The binder covers a patch near the N-terminus of a ferredoxin subunit of 3-phenylpropionate/trans-cinnamate dioxygenase from Algoriphagus. The patch takes in two strands, a short helix and adjoining loops, and mixes hydrophobic side chains with charged ones.

Target sequence: MKNFILPFPQTKLHEMFPEKEIRQVDLDGLKVGITRIGDEFFAFESTCPHRMTSLIPGDISEEKEVICPLHSYRFDLKTGAVKAGMCRELEIYPVEIVEEGLKISIPKVSN

The binder is a nanobody, and its starting sequence is: QVQLVESGGGLVQPGRSLRLSCAASGYIEGIIGMAWYRQAPGKQRELVASIVLWFRPAYADSVKGRFTISRDNGKNTVYLQMNSLKPEDTAVYYCNVHGYDYWGQGTQVTVSS

Folding the sequences together gives this model.
């Protein structure tokens, strides 16, 4: 795993990541969606597995799912499991609040 | 190798201004964020201001409205403009690139009457 730290003041994390809004970052060429529900953060691949539509304009459900805007496929934010639809699981990335900001872990590409 | 050099610290009276600079030398692939931290004696280091790509600059509440972080396009240099300085701003200021893996030596800022 490769770790990235986005430096944000602890008291500003909620402002920078508004409730249930999806923000996109590019970590070493990987486009990652990030959302917050309460004090929890979730990071996931930003492209819907069904039709490769961006998940960034999608919605976050009360059941902690990301909802693809094209055909309303639903994916569990903790596990990536498909909750509505027929496709592969969504890739989920570990995210952790650390003293220096928000730490996100993505898979390494072996050379 | 990456080297970070902070400069611009000093002793100033309350209400005055200072501008800190952080110049990064060497090659840094894929910088997504740069930040200023400060550490007063006997206290934990705290994040003061940050610039993260795709986001607005972020500030600690204690400095918002008084400090401005900026970055020079085309150079690996970040600045911290500190206005209306207060004694509680006294600390060693550190710049950082890509989280905690790249630290400068710091620059002392002392605000006293």
């Amino acid at each position: 795993m490769k770790n990235f730290i986005l430096p944000f003041p602890q008291t500003k994390l909620h402002e920078m990541f508004p409730e249930k809004e999806i923000r996109q970052v590019d970590l070493d060429g990987l486009k990652v969606g990030i959302t917050r529900i309460g004090d929890e953060f979730f990071a996931f691949e930003s492209t819907c597995p069904h039709r490769m539509t961006s998940l960034i304009p999608g919605d976050i459900s009360e059941e902690k799912e990301v909802i693809c805007p094209l055909h309303s496929y639903r994916f569990d934010l903790k596990t990536g499991a498909v909750k509505a639809g027929m496709c592969r699981e969504l890739e989920i990335y570990p995210v952790e609040i650390v003293e220096e900001g928000l730490k996100i872990s993505i898979p390494k590409v072996s050379n | 190798q990456v080297q970070l050099v902070e400069s611009g610290g000093g002793l100033v009276q309350p209400g005055r201004s200072l501008r800190l600079s952080c110049a990064a030398s060497g090659y840094i692939e894929g910088i997504i964020g740069m930040a200023w931290y400060r550490q007063a004696p006997g206290k934990q280091r705290e994040l003061v201001a940050s610039i993260v790509l795709w986001f607005r600059p972020a500030y600690a509440d204690s400095v918002k409205g008084r400090f401005t972080i900026s970055r020079d396009n085309g150079k690996n240099t970040v600045y911290l403009q500190m206005n209306s300085l207060k004694p509680e701003d006294t600390a060693v200021y550190y710049c950082n690139v890509h989280g905690y893996d790249y630290w400068g030596q710091g620059t002392q800022v002392t605000v006293s009457s």

Residues are numbered sequentially along each chain, not by an antibody scheme. All structures and binding effects here are computed, and experiments would be needed to confirm them. Each trial makes replacements in the reference, the best design so far. The first reference is the starting design, which the model cannot place reliably on the target.

## Trial 1: positions 99 and 100

Changing glycine 99 to arginine and tyrosine 100 to phenylalanine leaves predicted binding about the same. These CDR3 replacements add a charge and remove a hydroxyl, but the binder's placement stays uncertain, and neither is kept.

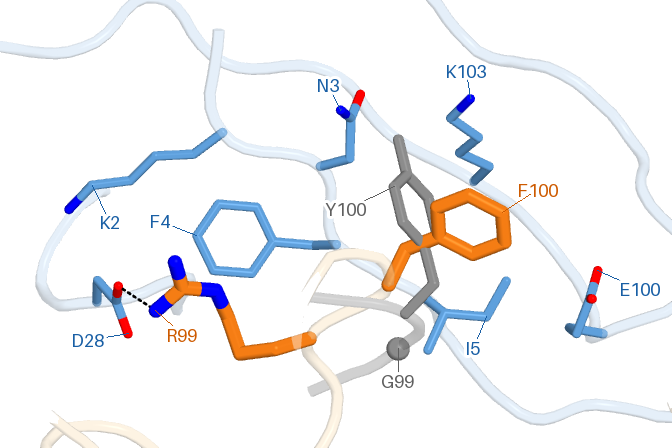
Glycine 99 to arginine and tyrosine 100 to phenylalanine near target Asn3, Ile5 and Glu100, with old side chains gray, new ones orange and target residues blue. Only one of the repeated predictions is pictured each time, with dashes for its possible hydrogen bonds; the discussion ignores those that don't recur across predictions.

## Trial 2: positions 32, 50 and 59

With isoleucine 32 to tyrosine in CDR1, plus serine 50 to arginine and tyrosine 59 to phenylalanine in CDR2, predicted affinity is lower. There are no dependable contacts to consult, and no single replacement can be blamed. All three are dropped.

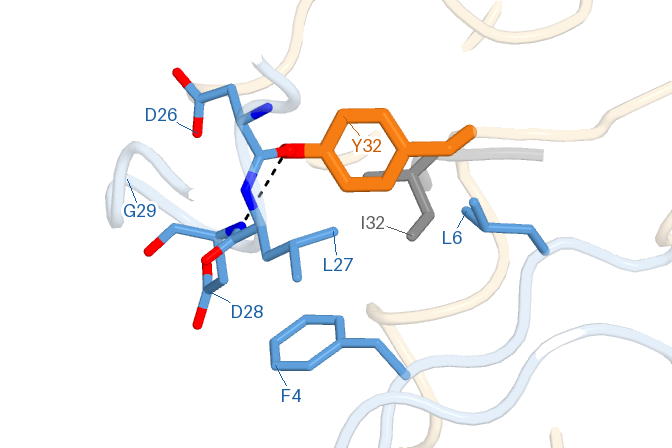
Isoleucine 32 to tyrosine, with target Phe4, Leu6 and Leu27.

## Trial 3: position 50

Serine 50 to asparagine makes the nanobody less likely to bind, by the model. Both residues are polar, so the amide's extra bulk may be the difficulty, though no reliable structure confirms this. Serine stays.

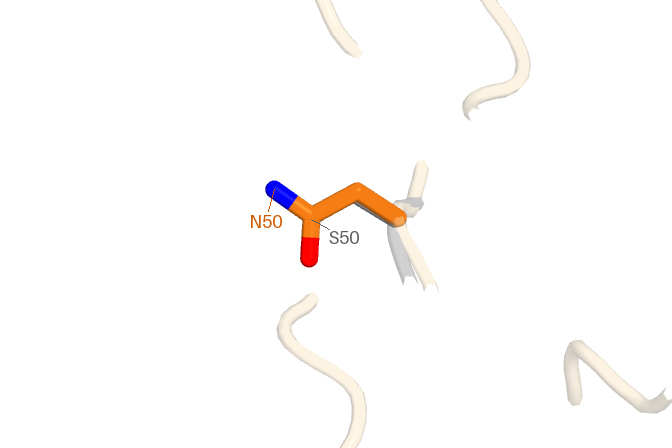
Serine 50 to asparagine, with no target residue close enough to draw.

## Trial 4: positions 50 and 58

Predicted binding is weaker with serine 50 to isoleucine and alanine 58 to phenylalanine. Both add hydrophobic bulk to CDR2, which helps only where there is room for it. The placement remains unresolved, and the pair is discarded.

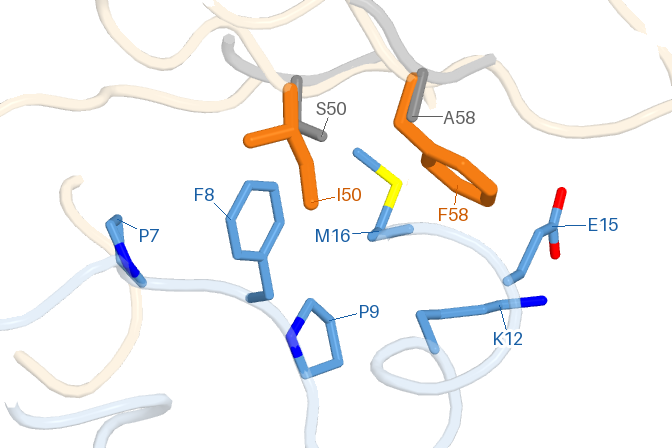
Serine 50 to isoleucine and alanine 58 to phenylalanine, with target Pro7, Phe8 and Pro9.

## Trial 5: positions 52 and 100

Valine 52 to isoleucine, together with tyrosine 100 to phenylalanine, lowers predicted affinity. The changes are conservative, a methylene added in CDR2 and a hydroxyl removed in CDR3, and no trustworthy contacts explain the loss. The reference stands.

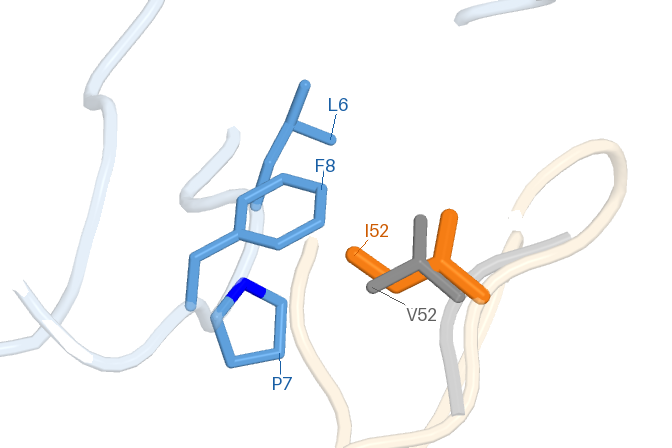
Valine 52 to isoleucine, with target Leu6, Pro7 and Phe8.

## Trial 6: position 55

Changing phenylalanine 55 to leucine weakens predicted binding. This CDR2 position stays hydrophobic, which suggests that the ring's size or flat shape matters, although the interface is still undefined. Phenylalanine is retained.

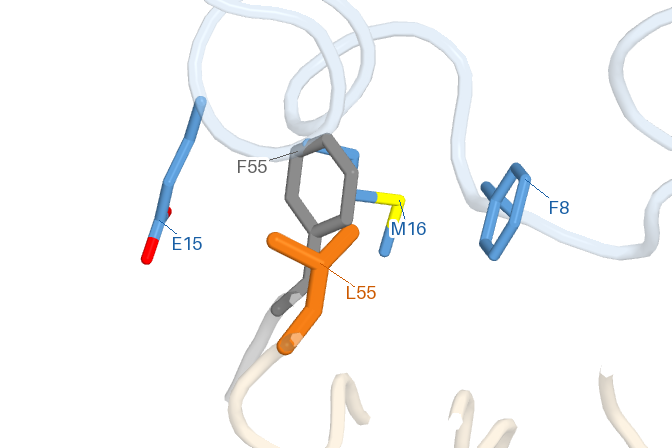
Phenylalanine 55 to leucine, with target Phe8, Glu15 and Met16.

## Trial 7: positions 50 and 100

With serine 50 to glutamine and tyrosine 100 to tryptophan, the design is less likely to bind, by the model. Again no firm placement emerges, and both are dropped. Every enlargement of binder position 50 so far has accompanied a loss, though only asparagine was tested alone.

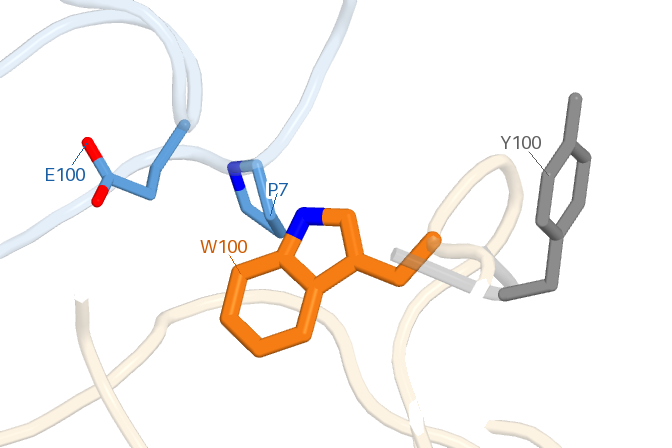
Tyrosine 100 to tryptophan, with target Pro7 and Glu100.

## Trial 8: positions 32 and 99

Isoleucine 32 to histidine and glycine 99 to isoleucine raise predicted affinity. The nanobody now takes up a definite position. Its His32 rests against target Asp26 and hydrogen-bonds to that residue's backbone, which an isoleucine side chain cannot do. Binder Ile99 only grazes target Asn3 and Ile5. The histidine looks the likelier contributor, but the pair was tested together, and both enter the reference.

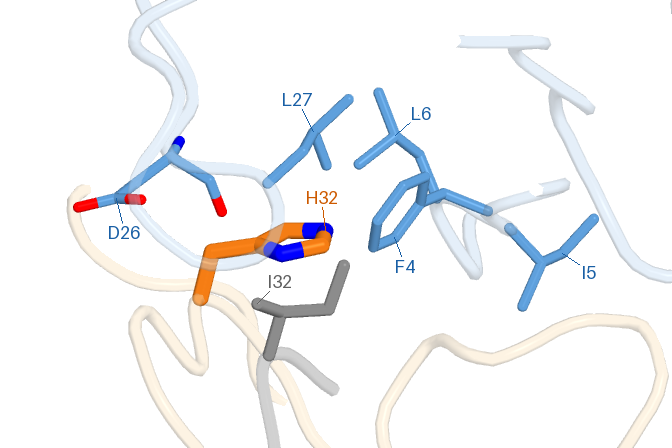
Isoleucine 32 to histidine, with target Leu6, Asp26 and Leu27.

## Trial 9: position 33

Glycine 33 to alanine strengthens predicted binding. In CDR1, the glycine had no consistent contact, whereas the new methyl group sits against target Pro7, whose ring suits a small nonpolar partner. Alanine may also stiffen the loop. It is kept, even though the hydrogen bond from binder His32 to target Asp26 is absent from this structure.

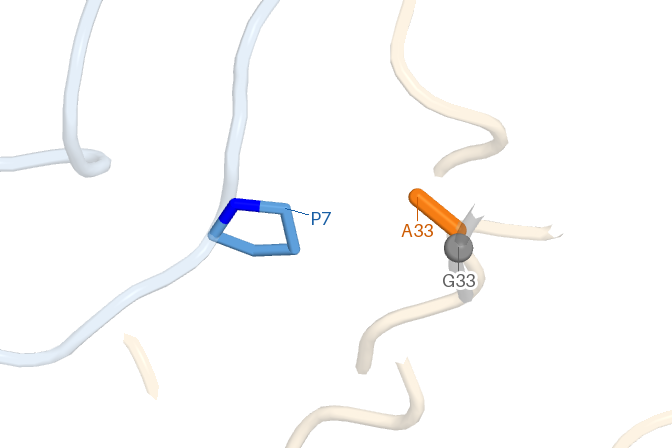
Glycine 33 to alanine, with target Pro7.

## Trial 10: positions 99 and 100

Changing isoleucine 99 to glycine and tyrosine 100 to asparagine makes the design more likely to bind, by the model. Binder Ile99 had only brushed target Asn3, but Tyr100 had shared a backbone hydrogen bond with it and lain against Asn3, Ile5, Glu100 and Lys103. Neither new residue holds a lasting contact.

Meanwhile, binder Trp54 in CDR2 gains contact with target Gln24, Val25 and Asp26. A slimmer CDR3 may let the nanobody settle differently, so contacts lost locally need not mean a loss overall. Both replacements are carried forward.

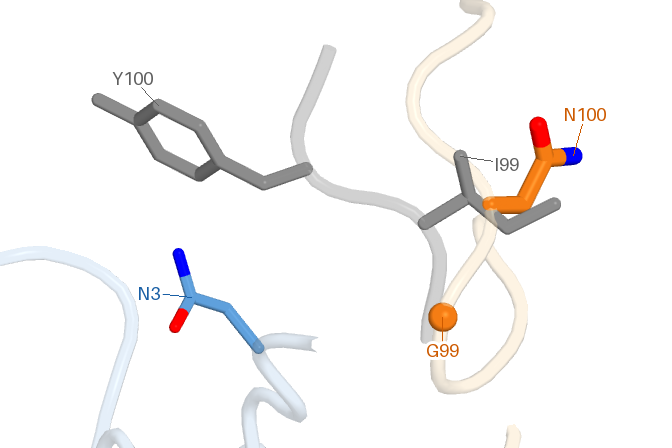
Isoleucine 99 to glycine and tyrosine 100 to asparagine, with target Asn3.

## Trial 11: position 32

Predicted affinity is higher with histidine 32 to tyrosine. In the reference, the histidine touches target Asp26 and Leu27 and again bonds to the Asp26 backbone. Tyrosine lies against target Phe4, Ile5, Leu6 and Leu27 and hydrogen-bonds to the Ile5 backbone. Its larger ring and polar tip seem to suit a hydrophobic patch edged by exposed backbone.

Tyrosine is kept, although binder Tyr37 loses a hydrogen bond to the target Glu100 backbone and binder Trp54 leaves target Lys31. The same residue appeared in trial 2, where its companions or the different background may have masked its value.

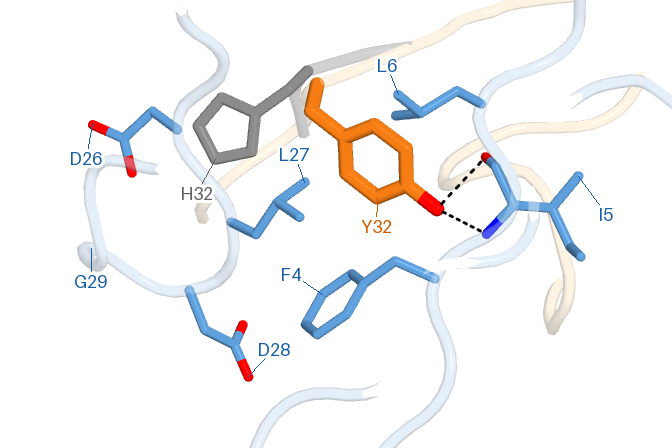
Histidine 32 to tyrosine, with target Phe4, Ile5, Leu6 and Leu27.

## Trial 12: position 50

Serine 50 to proline makes predicted binding far weaker. The serine sits against target Pro7 and hydrogen-bonds to its backbone; with proline, the model can no longer place the binder reliably. Proline cannot donate that bond and may distort the binder's strand. A snug site needing a small donor would fit all five replacements tried here. Serine remains.

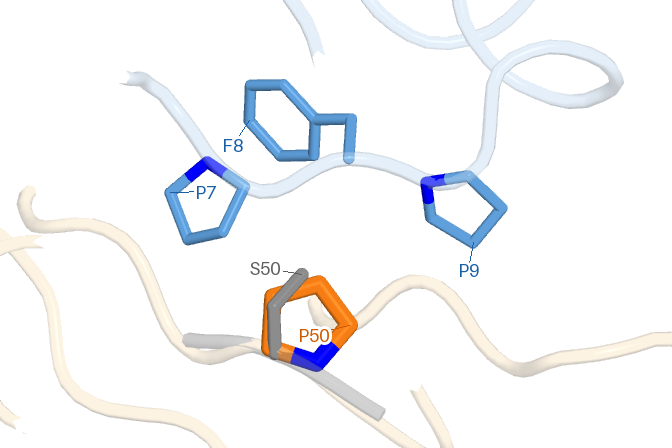
Serine 50 to proline, with target Pro7, Phe8 and Pro9.

## Trial 13: positions 30, 98 and 101

Glycine 30 to asparagine, histidine 98 to asparagine and aspartate 101 to serine together increase predicted affinity. In CDR1, Asn30 reaches target Asp28, a plausible partner for an amide, where glycine made no regular contact. Binder Val52 also gains contact with target Leu6. The two CDR3 positions have no persistent contacts before or after, but could act indirectly. All three are kept, and their shares cannot be separated.

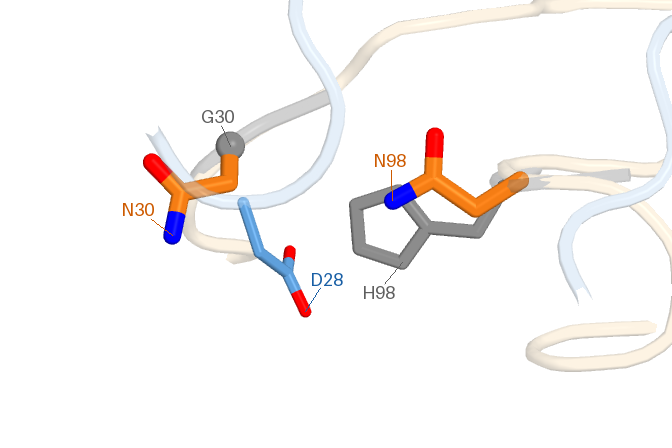
Glycine 30 to asparagine and histidine 98 to asparagine, with target Asp28.

## Trial 14: position 99

Glycine 99 to threonine leaves predicted affinity essentially unchanged. Glycine only skims target Ile5, while threonine rests on it and hydrogen-bonds to its backbone. However, binder Trp54 loses its backbone hydrogen bond to target Arg23, which may cancel the gain. The reference keeps glycine.

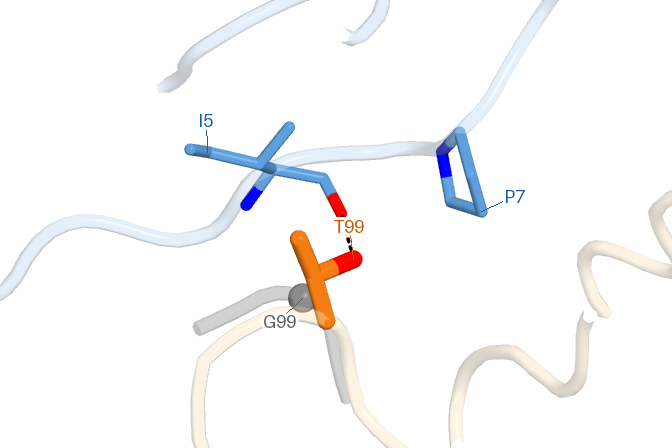
Glycine 99 to threonine, with target Ile5 and Pro7.

## Trial 15: position 56

With arginine 56 to glutamate, the design is about as likely to bind, by the model. This CDR2 residue trades a salt bridge with target Glu15 for one with target Arg23, touching Met16 either way. Having both charges nearby may explain why the reversal is tolerated. It is not adopted.

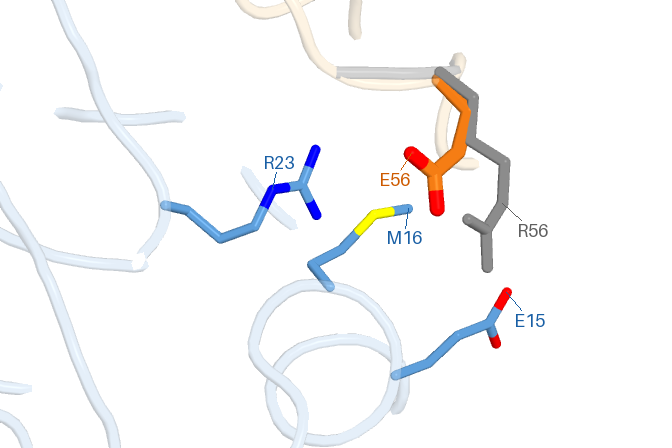
Arginine 56 to glutamate, with target Glu15, Met16 and Arg23.

## Trial 16: positions 54 and 56

Predicted binding is stronger with tryptophan 54 to glycine and arginine 56 to glutamine. Binder Gly54 preserves the backbone hydrogen bond to target Arg23, which needs no side chain. Binder Gln56 gives up the salt bridge to target Glu15 but still touches Met16. These contacts do not explain the gain; glycine might relax the CDR2 turn, but neither replacement was tested alone. Both are kept.

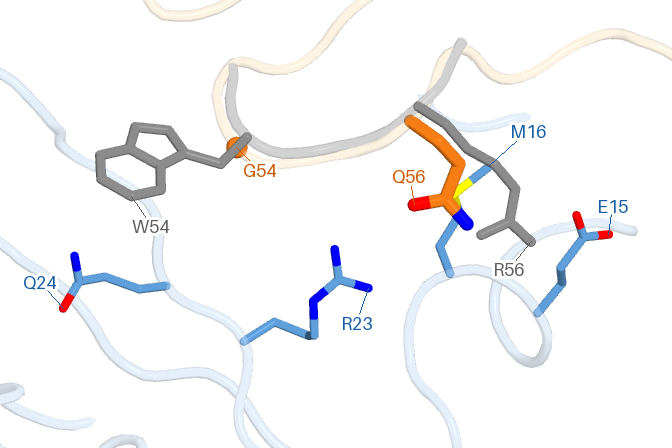
Tryptophan 54 to glycine and arginine 56 to glutamine, with target Glu15, Met16 and Arg23.

## What the target wants

Trial 16 gives the best design, with far stronger predicted binding than the start and a confidently modelled interface.

Its sequence is: QVQLVESGGGLVQPGRSLRLSCAASGYIENIYAMAWYRQAPGKQRELVASIVLGFQPAYADSVKGRFTISRDNGKNTVYLQMNSLKPEDTAVYYCNVNGNSYWGQGTQVTVSS

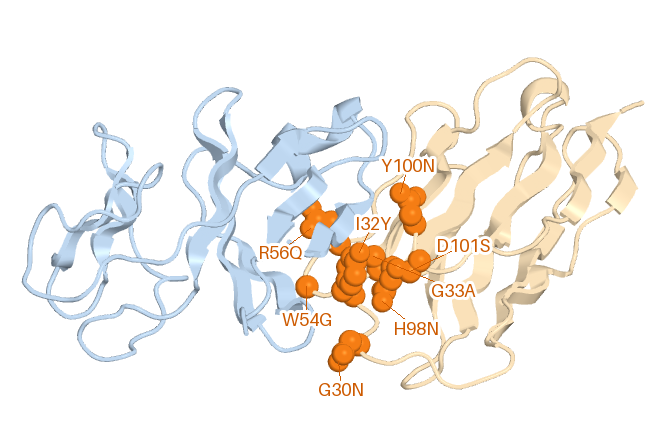
The final complex, with the target pale blue, the binder pale orange and side chains that differ from the start as orange spheres.

The predictions favor an interface carried mainly by CDR1 and CDR2. Target Pro7 is central, surrounded by binder Ala33, Ala35, Leu47, Ser50 and Val52. There, position 33 benefits from a small nonpolar side chain, and position 50 from a small hydrogen-bond donor.

Two aromatic residues flank this center. Binder Tyr32 covers target Phe4, Leu6 and Leu27 while bonding to the Ile5 backbone, and binder Phe55 nestles among target Phe8, Met16, Phe17, Arg23 and Val25.

The rim suits polar groups. Binder Asn30 hydrogen-bonds to target Asp28, and framework Asp61 bonds to target Thr11 and forms a salt bridge with Lys12. Binder Lys64 lies near that same lysine, a possible repulsion left untested. Position 54 can do without a side chain, and position 56 without a charge.

The predictions argue against proline or larger residues at binder position 50 and against leucine at 55. They also give little reason to build up CDR3 at 99 and 100, where extra contacts may come at the expense of the fit in CDR2.